The target was ferrous iron transport protein A from a Cloacimonadota bacterium, and the sequence used may represent a single domain of it.

Target sequence: MRNKPLNKGHQHNDNQHHHGQKTIHDLRNGESSEIKDILGGRQFINKAESLGIRKGVKITKVSSQMMHGPVTIKVGQTQIALGHRMANKIIVK

Its binding site comprised a helical face bearing F44, K47 and L51, a loop from Q65 to P70, a strand from T78 to L82, and a second helix beginning at H84, with the N-terminal segment at the margin. The binder was an antibody Fv.

Starting design: VH: QVQLQQSRAELARPGASVKMSCKASGYTFTKYSIQWVKQRPGQALEWIGYIDPSSGSTKNNQKFKDKATLTADKSSSTAYMQLSSLTSDDSAVYYCARFYDALEYWGQGTTLTVSS VL: DIVLTQSPAILSVTPGDSVSLSCRASQSVRVLLHWYQQRSHESPRLLITYADWLDSGIPSRFSGNGSGTDFTLNINSVETEDFGMYFCQQQLTISMTFGGGTKLEIK

Here is the predicted structure of the unmutated complex.
Amino acid sequence: MRNKPLNKGHQHNDNQHHHGQKTIHDLRNGESSEIKDILGGRQFINKAESLGIRKGVKITKVSSQMMHGPVTIKVGQTQIALGHRMANKIIVK
Amino acid sequence: QVQLQQSRAELARPGASVKMSCKASGYTFTKYSIQWVKQRPGQALEWIGYIDPSSGSTKNNQKFKDKATLTADKSSSTAYMQLSSLTSDDSAVYYCARFYDALEYWGQGTTLTVSS
Amino acid sequence: DIVLTQSPAILSVTPGDSVSLSCRASQSVRVLLHWYQQRSHESPRLLITYADWLDSGIPSRFSGNGSGTDFTLNINSVETEDFGMYFCQQQLTISMTFGGGTKLEIK
């Protein structure tokens, strides 16, 4: 959602982790989990789904040596690198 | 306001090394990676690599693994790139950029000229 | 490497024209494609993320569409400040690549 400043970018408190909920940032490299929820409005969820990211789908964190750069995940047979905005909104079991 | 201030233009001879800087302000330096990009005149942008300023971890494009060394100094909020064994192919403008979803904030660029 | 081919290389238009710039990927990048503008003697400026999300502060005359291998940047009613280079960039993997660019110039 472009019109709603998700904080993004320059918000330094990183509230993107949504206290009490596990995101893909909390997975270890090589760890798999099931997507529990995708936070955000309809347009954001549609974009995630076009990448194969939807509730109930299994994902694997391929690598992230840093929580501040792209996060590579595997969805099905495809590896993709997600930016922070999308990564912070994917809740996992 | 996020700013990335890059060091001044460099003139070097073949075989030398140069180290350029990218000073960040207006945000928490350790919260975002710094990406480095090369642009030769009239050519496409090439991704060099990135550094995580909090840990010092880096990831380089394989093409640049022996050319570019990325470091960061948390106390001065400055990222550095050293280019070694310079050749004329290294003559370019070099940008640092801060990543969030893409490359949202860019430095002004540092021009490197390598002349024999 | 994922190759991004932009066309046309040069697009000459009069202010007020509407234009479309093409970026074609050598393999599917899904929607992980971004667009940048670079005016003469300036650093690049992010316009669009994930194929069609306009970045904050970018005029609404810019829009993007596409997925997979074929992507388009649209500029509705070109303004004088829009002349310059436009690059697409893929982020399917951490190893980013950029297109060769389209130069938008005044006719």

All structures and changes in binding described here were computed, not measured. Numbering is sequential along each chain and follows no antibody scheme. Binder residues are labelled heavy-chain or light-chain, and unlabelled residues belong to the target.

In the starting model, heavy-chain CDR-H1 and CDR-H2 met the loop around H68, while CDR-H3 lay against G69, P70 and the start of the H84 helix. Light-chain CDR-L1 and CDR-L2 covered K47 and L51, and light-chain L92 in CDR-L3 formed a backbone-to-backbone hydrogen bond with A81. This design was the initial running best, and each candidate was made from the running best of the time.

Once heavy-chain K31T was in the sequence, predicted affinity was lower. The lysine, in CDR-H1, had rested against D14 and formed a salt bridge with it, while its backbone hydrogen-bonded to H68. Threonine is short and uncharged, so loss of the salt bridge was a plausible cause, although the candidate could not be placed reliably on the target and its contacts remained unknown. The lysine was kept.

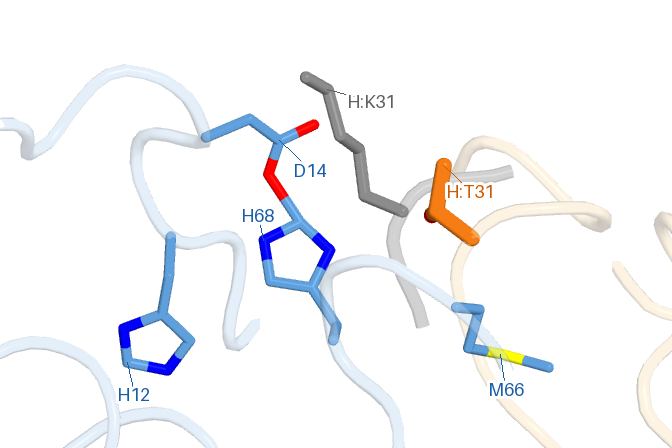
Heavy-chain K31T is shown with the old side chain in gray, the new one in orange, and target residues H12, D14, M66 and H68 in blue. Here and below, any dashes link polar atoms that lie close in one sampled model; some don't hold up in repeat predictions, and the text doesn't count them.

The light-chain S56A candidate was predicted to associate with the target about as readily as the running best. The CDR-L2 serine had only grazed R2, and alanine made no consistent contact. The binder shifted, and heavy-chain Y32 lost a hydrogen bond to the Q11 backbone. The serine hydroxyl appeared to contribute little in this setting, and the edit was not carried forward.

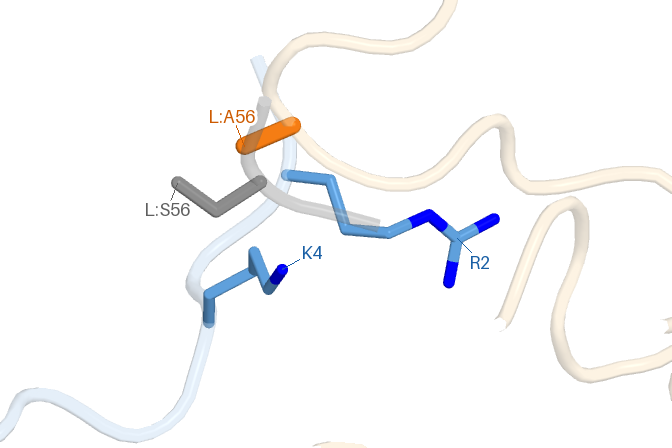
Light-chain S56A is shown with target residues R2 and K4.

The heavy-chain S54T candidate looked like neither a better nor a worse binder than the running best in the predictions. Serine and threonine at this CDR-H2 position both just brushed H68, suggesting that the extra methyl group found little to cover. Heavy-chain Y32 gained a hydrogen bond to D14 without evident benefit, and the starting design stayed in place.

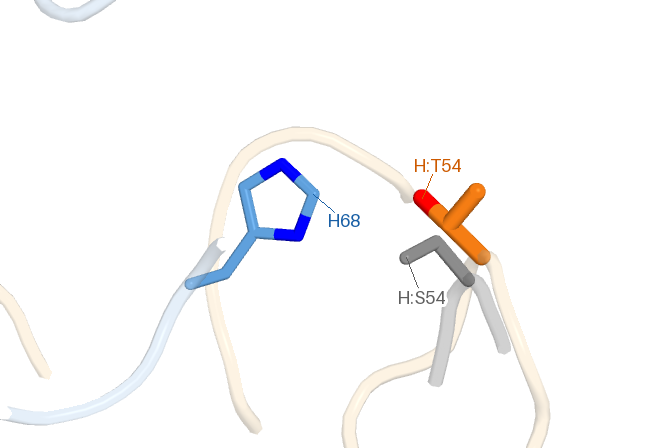
Heavy-chain S54T is shown beside target residue H68.

With light-chain V31S in the sequence, computed affinity fell. The CDR-L1 valine had sat against K47 and L51, where its branched hydrocarbon suited the leucine and the aliphatic stem of the lysine. A smaller, polar serine would probably cover that surface less well, but no dependable model of the complex emerged to confirm this. The valine was retained.

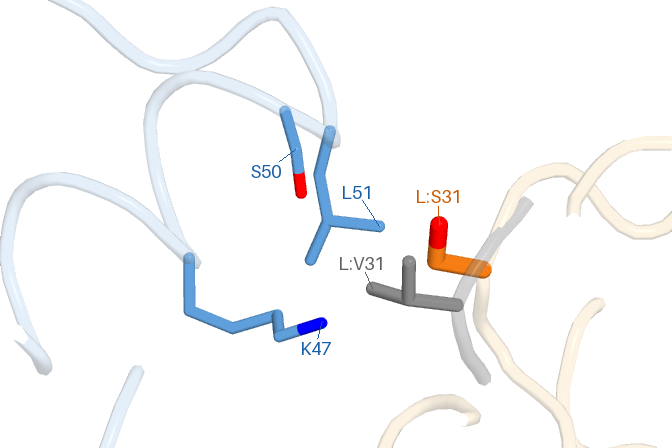
Light-chain V31S is shown with target residues K47, S50 and L51.

The heavy-chain D52E candidate was expected to associate about as readily as the running best. The CDR-H2 aspartate had lain against H68, whereas the longer glutamate met M66 and the binder moved. Heavy-chain Y32 gained contact with H68 but lost its hydrogen bond to the Q11 backbone, heavy-chain S33 lost its backbone hydrogen bond with H68, and heavy-chain F99 parted from H84. The gains and losses apparently balanced, and the edit was set aside.

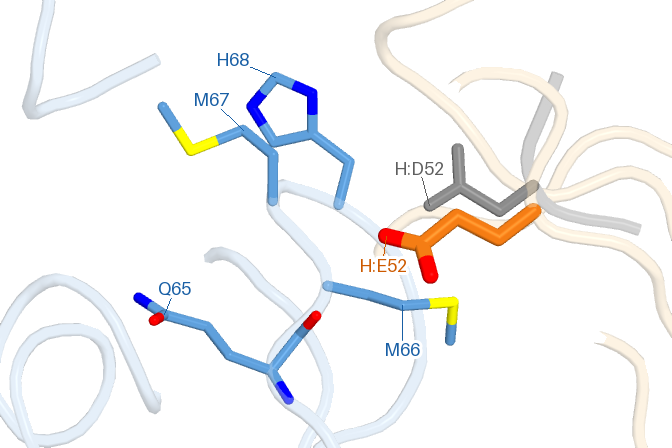
Heavy-chain D52E is shown with target loop residues Q65, M66, M67 and H68.

As modelled, the heavy-chain T28H candidate seemed no stronger or weaker a binder than the running best. Neither side chain at this CDR-H1 position kept in touch with the target, which was consistent with that result. A new contact between light-chain I94 and M66 brought no clear advantage, and the edit was not adopted.

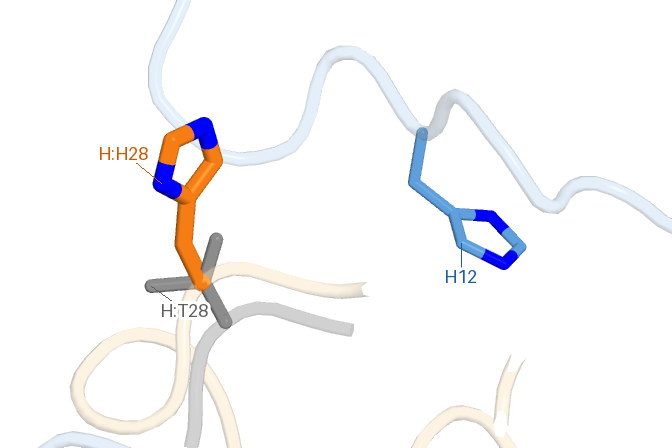
Heavy-chain T28H is shown with target residue H12.

Once heavy-chain F99Y was introduced, predicted affinity was higher. The CDR-H3 phenylalanine had contacted G69, P70, G83 and H84, and tyrosine kept all but G83. Elsewhere, heavy-chain Y100 came to rest against H12 and heavy-chain E104 hydrogen-bonded to it, while heavy-chain Y32 lost its bond to the Q11 backbone. Tyrosine preserved a flat ring suited to the glycine and proline surface. Its hydroxyl had no identified partner, so the direct contacts did not explain the gain, which may have come from the adjustments nearby. This candidate became the running best.

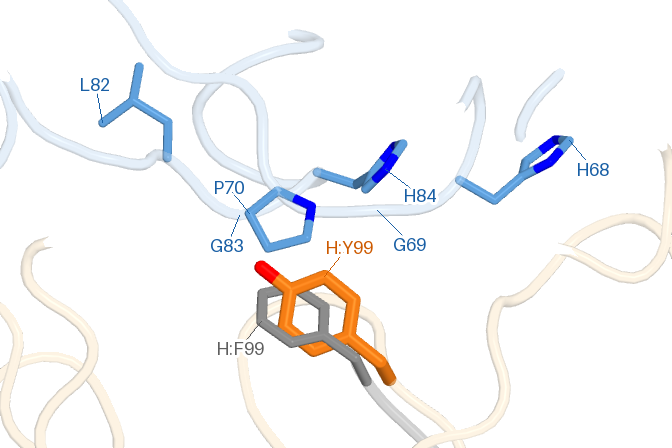
Heavy-chain F99Y is shown among target residues including G69, P70, G83 and H84.

The candidate combining light-chain D52E and light-chain T93Y was predicted to associate far less readily than the running best. In CDR-L2, glutamate preserved the aspartate's salt bridge with K47 and also lay against that lysine. In CDR-L3, threonine had scarcely reached A81, whereas tyrosine leaned on Q79. Heavy-chain E104 lost its hydrogen bond to H12, but these changes hardly accounted for so large a decline. Either larger side chain might have fitted poorly, and their effects could not be separated. Both edits were discarded.

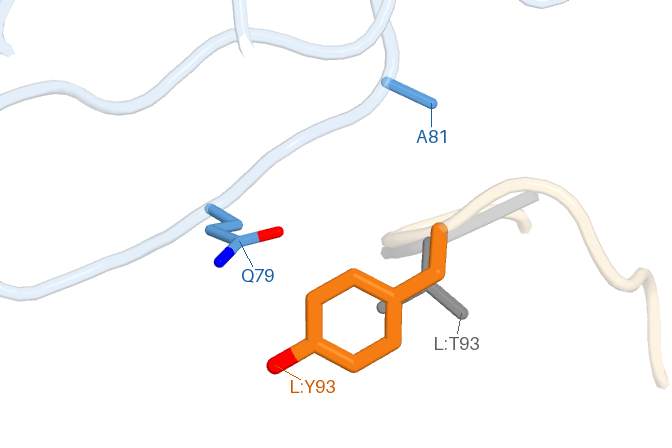
Light-chain T93Y is shown with target residues Q79 and A81.

The heavy-chain Y100F candidate looked like a worse binder than the running best in the calculations. The CDR-H3 tyrosine had contacted H12, H84 and R85 and hydrogen-bonded to N88. Phenylalanine retained only the contact with H84 and the backbone-to-backbone hydrogen bond to it. The binder also shifted, with CDR-H1 gaining contacts at M66 and H68, while heavy-chain S33 lost its bond to the H68 backbone, heavy-chain Y32 left H12 and heavy-chain Y50 left G69. The cost may have come from the lost R85 contact or this wider rearrangement as much as from the missing bond to N88. Tyrosine was kept.

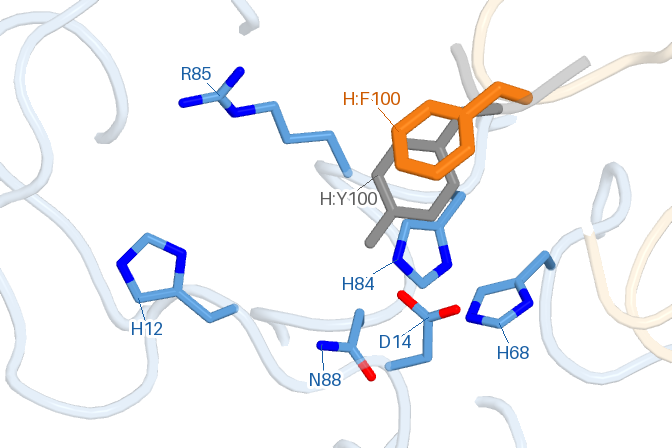
Heavy-chain Y100F is shown among target residues including H12, H84, R85 and N88.

With light-chain R30I in place, computed affinity rose. The CDR-L1 arginine had lain against L51 and hydrogen-bonded to its backbone. Isoleucine kept the nonpolar contact without the hydrogen bond, and light-chain Y50 lost touch with M86. No added contact explained the improvement, but a compact hydrophobic side chain may have covered the leucine at less cost than a flexible, charged one that must shed water. The edit joined heavy-chain F99Y in the running best.

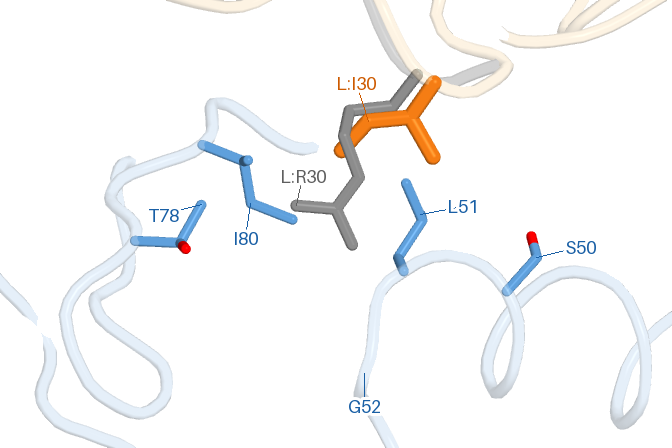
Light-chain R30I is shown with target residues S50, L51, G52, T78 and I80.

The candidate carrying heavy-chain Y100V and heavy-chain Y105R was modelled as associating about as readily as the running best. Valine kept the backbone hydrogen bond with H84 and the contact with R85, but gave up packing against H12 and H84 and the bond to N88. Further along CDR-H3, tyrosine had touched H10, whereas arginine found no lasting partner. Light-chain Y50 regained M86. The result suggested that neither a ring at heavy-chain position 100 nor the N88 bond was indispensable, although the edits could have offset each other. Neither was carried forward.

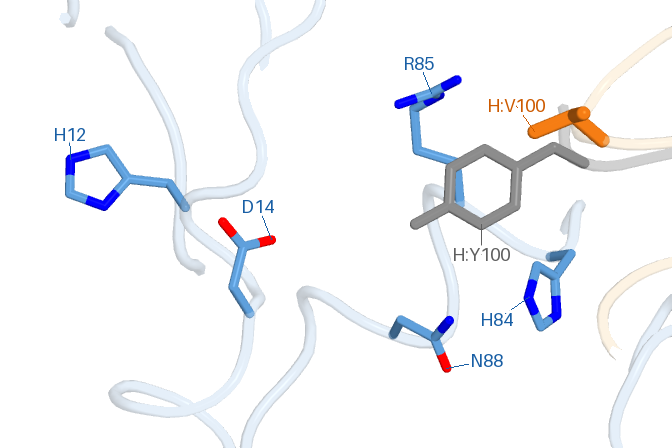
Heavy-chain Y100V is shown with target residues H12, D14, H84, R85 and N88.

The candidate with heavy-chain S54E and heavy-chain S55D looked like a better binder than the running best in the predictions. Heavy-chain S54 had by then formed a hydrogen bond to H68, and glutamate instead lay against that histidine. Heavy-chain S55 had made no stable contact, and aspartate just reached Q65. Heavy-chain Y105 lost its contact with H10. Fuller coverage of H68 may have helped, as may added negative charge facing a target rich in basic residues, although neither acid formed a salt bridge. Neither edit could be credited alone, and both entered the running best.

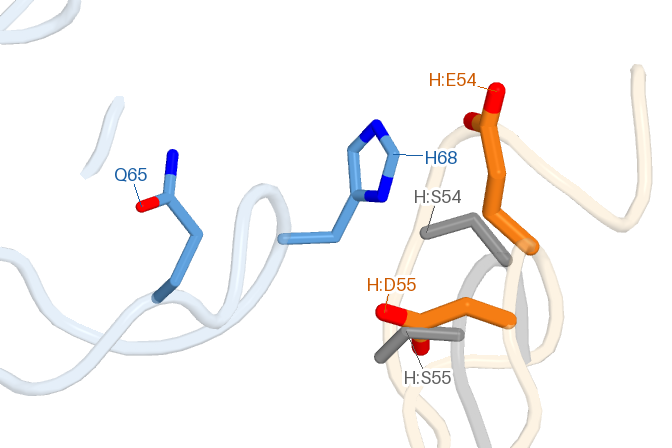
Heavy-chain S54E and heavy-chain S55D are shown with target residues Q65 and H68.

Once heavy-chain S33H was in the sequence, expected affinity was lower. The CDR-H1 serine had touched H68 and hydrogen-bonded to its backbone. Histidine spread across M66, H68 and G69 and bonded to the G69 backbone instead, while heavy-chain Y50 lost contact with P70. Although it touched more of the loop, the bulky ring probably disturbed a close fit that serine allowed. The edit was dropped.

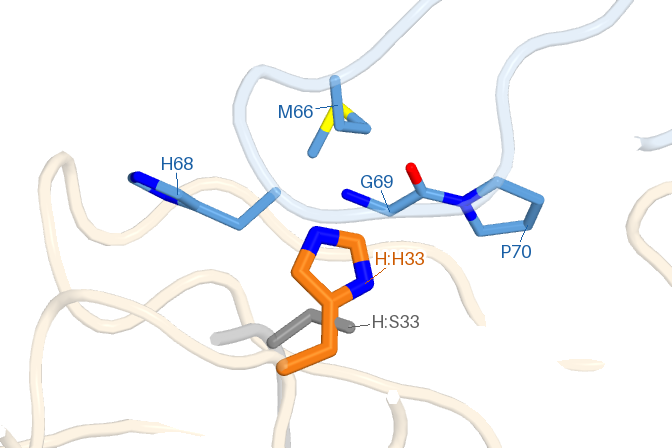
Heavy-chain S33H is shown with target residues M66, H68, G69 and P70.

The candidate pairing light-chain V31I with light-chain W53F was predicted to associate about as readily as the running best. Isoleucine covered K47 and L51 as valine had. In CDR-L2, phenylalanine kept the tryptophan's contacts with F44 and K47 and exchanged M86 for Q43. Both edits preserved hydrophobic character, which may explain why the helical face tolerated the pair. The running best was unchanged.

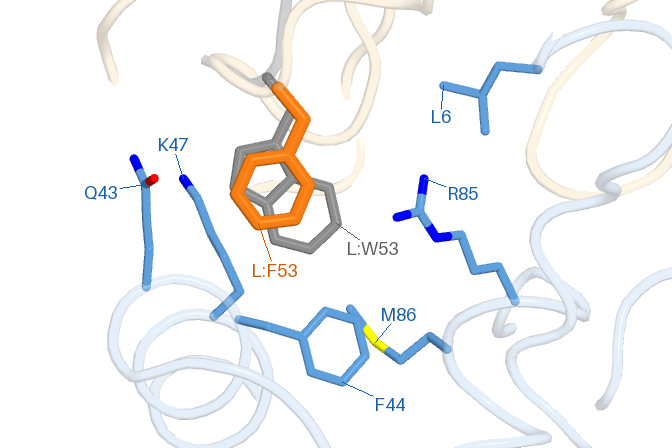
Light-chain W53F is shown among target residues including Q43, F44, K47 and M86.

As modelled, the candidate with light-chain Y50A and light-chain D52T appeared a far worse binder than the running best. The CDR-L2 tyrosine had spanned K47 and M86 and hydrogen-bonded to the G83 backbone. Alanine retained only the K47 contact and the hydrogen bond from its own backbone to that residue. Threonine replaced the aspartate's salt bridge to K47 with a hydrogen bond. Light-chain L32 also lost I80, while light-chain I94 gained P70. Removing both a bridging ring and a charge partner plausibly caused the decline, though the share of each was unresolved. Neither edit was kept.

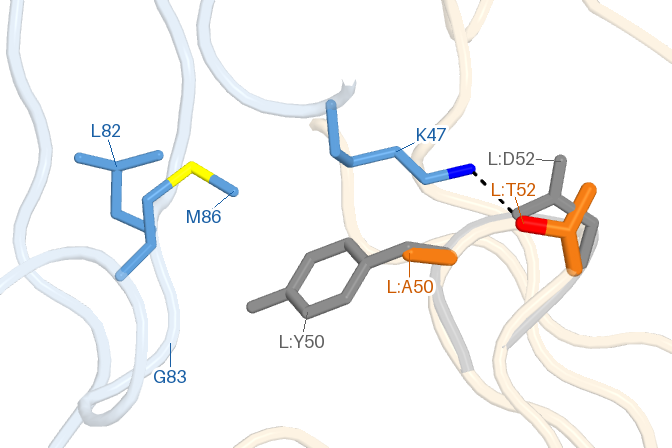
Light-chain Y50A and light-chain D52T are shown with target residues K47, L82, G83 and M86.

The best design overall carried heavy-chain F99Y, S54E and S55D together with light-chain R30I. It was predicted to bind far better than the starting design, and its interface was modelled with confidence.

Final design: VH: QVQLQQSRAELARPGASVKMSCKASGYTFTKYSIQWVKQRPGQALEWIGYIDPEDGSTKNNQKFKDKATLTADKSSSTAYMQLSSLTSDDSAVYYCARYYDALEYWGQGTTLTVSS VL: DIVLTQSPAILSVTPGDSVSLSCRASQSVIVLLHWYQQRSHESPRLLITYADWLDSGIPSRFSGNGSGTDFTLNINSVETEDFGMYFCQQQLTISMTFGGGTKLEIK

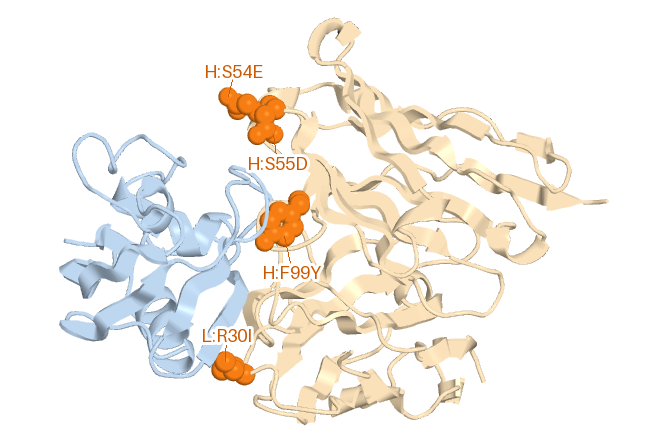
The whole final complex is shown with the target in pale blue, the binder in pale orange, and side chains that differ from the start as orange spheres.

On the target's helical face, the predictions favored hydrophobic cover with an acidic partner for K47. Aliphatic side chains at light-chain positions 30, 31 and 32 covered L51, aromatic light-chain Y50 and W53 linked K47 to M86, and light-chain D52 supplied the salt bridge. Along the strand and second helix, light-chain L92 and heavy-chain Y100 and D101 hydrogen-bonded to the target backbone at A81, H84 and R85. At the loop, the preferred arrangement was tyrosine at heavy-chain position 99 against G69 and P70, a small polar residue at heavy-chain position 33, and an acidic pair at heavy-chain positions 54 and 55, with heavy-chain Y50 and D52 completing the contact.

The predictions disfavored threonine in place of heavy-chain K31, a bulky histidine at heavy-chain position 33, phenylalanine at heavy-chain position 100, and a small polar residue at light-chain position 31. The largest predicted losses came from the paired edits that replaced light-chain D52 along with either light-chain Y50 or T93, which argued for preserving these residues even though none was tested alone.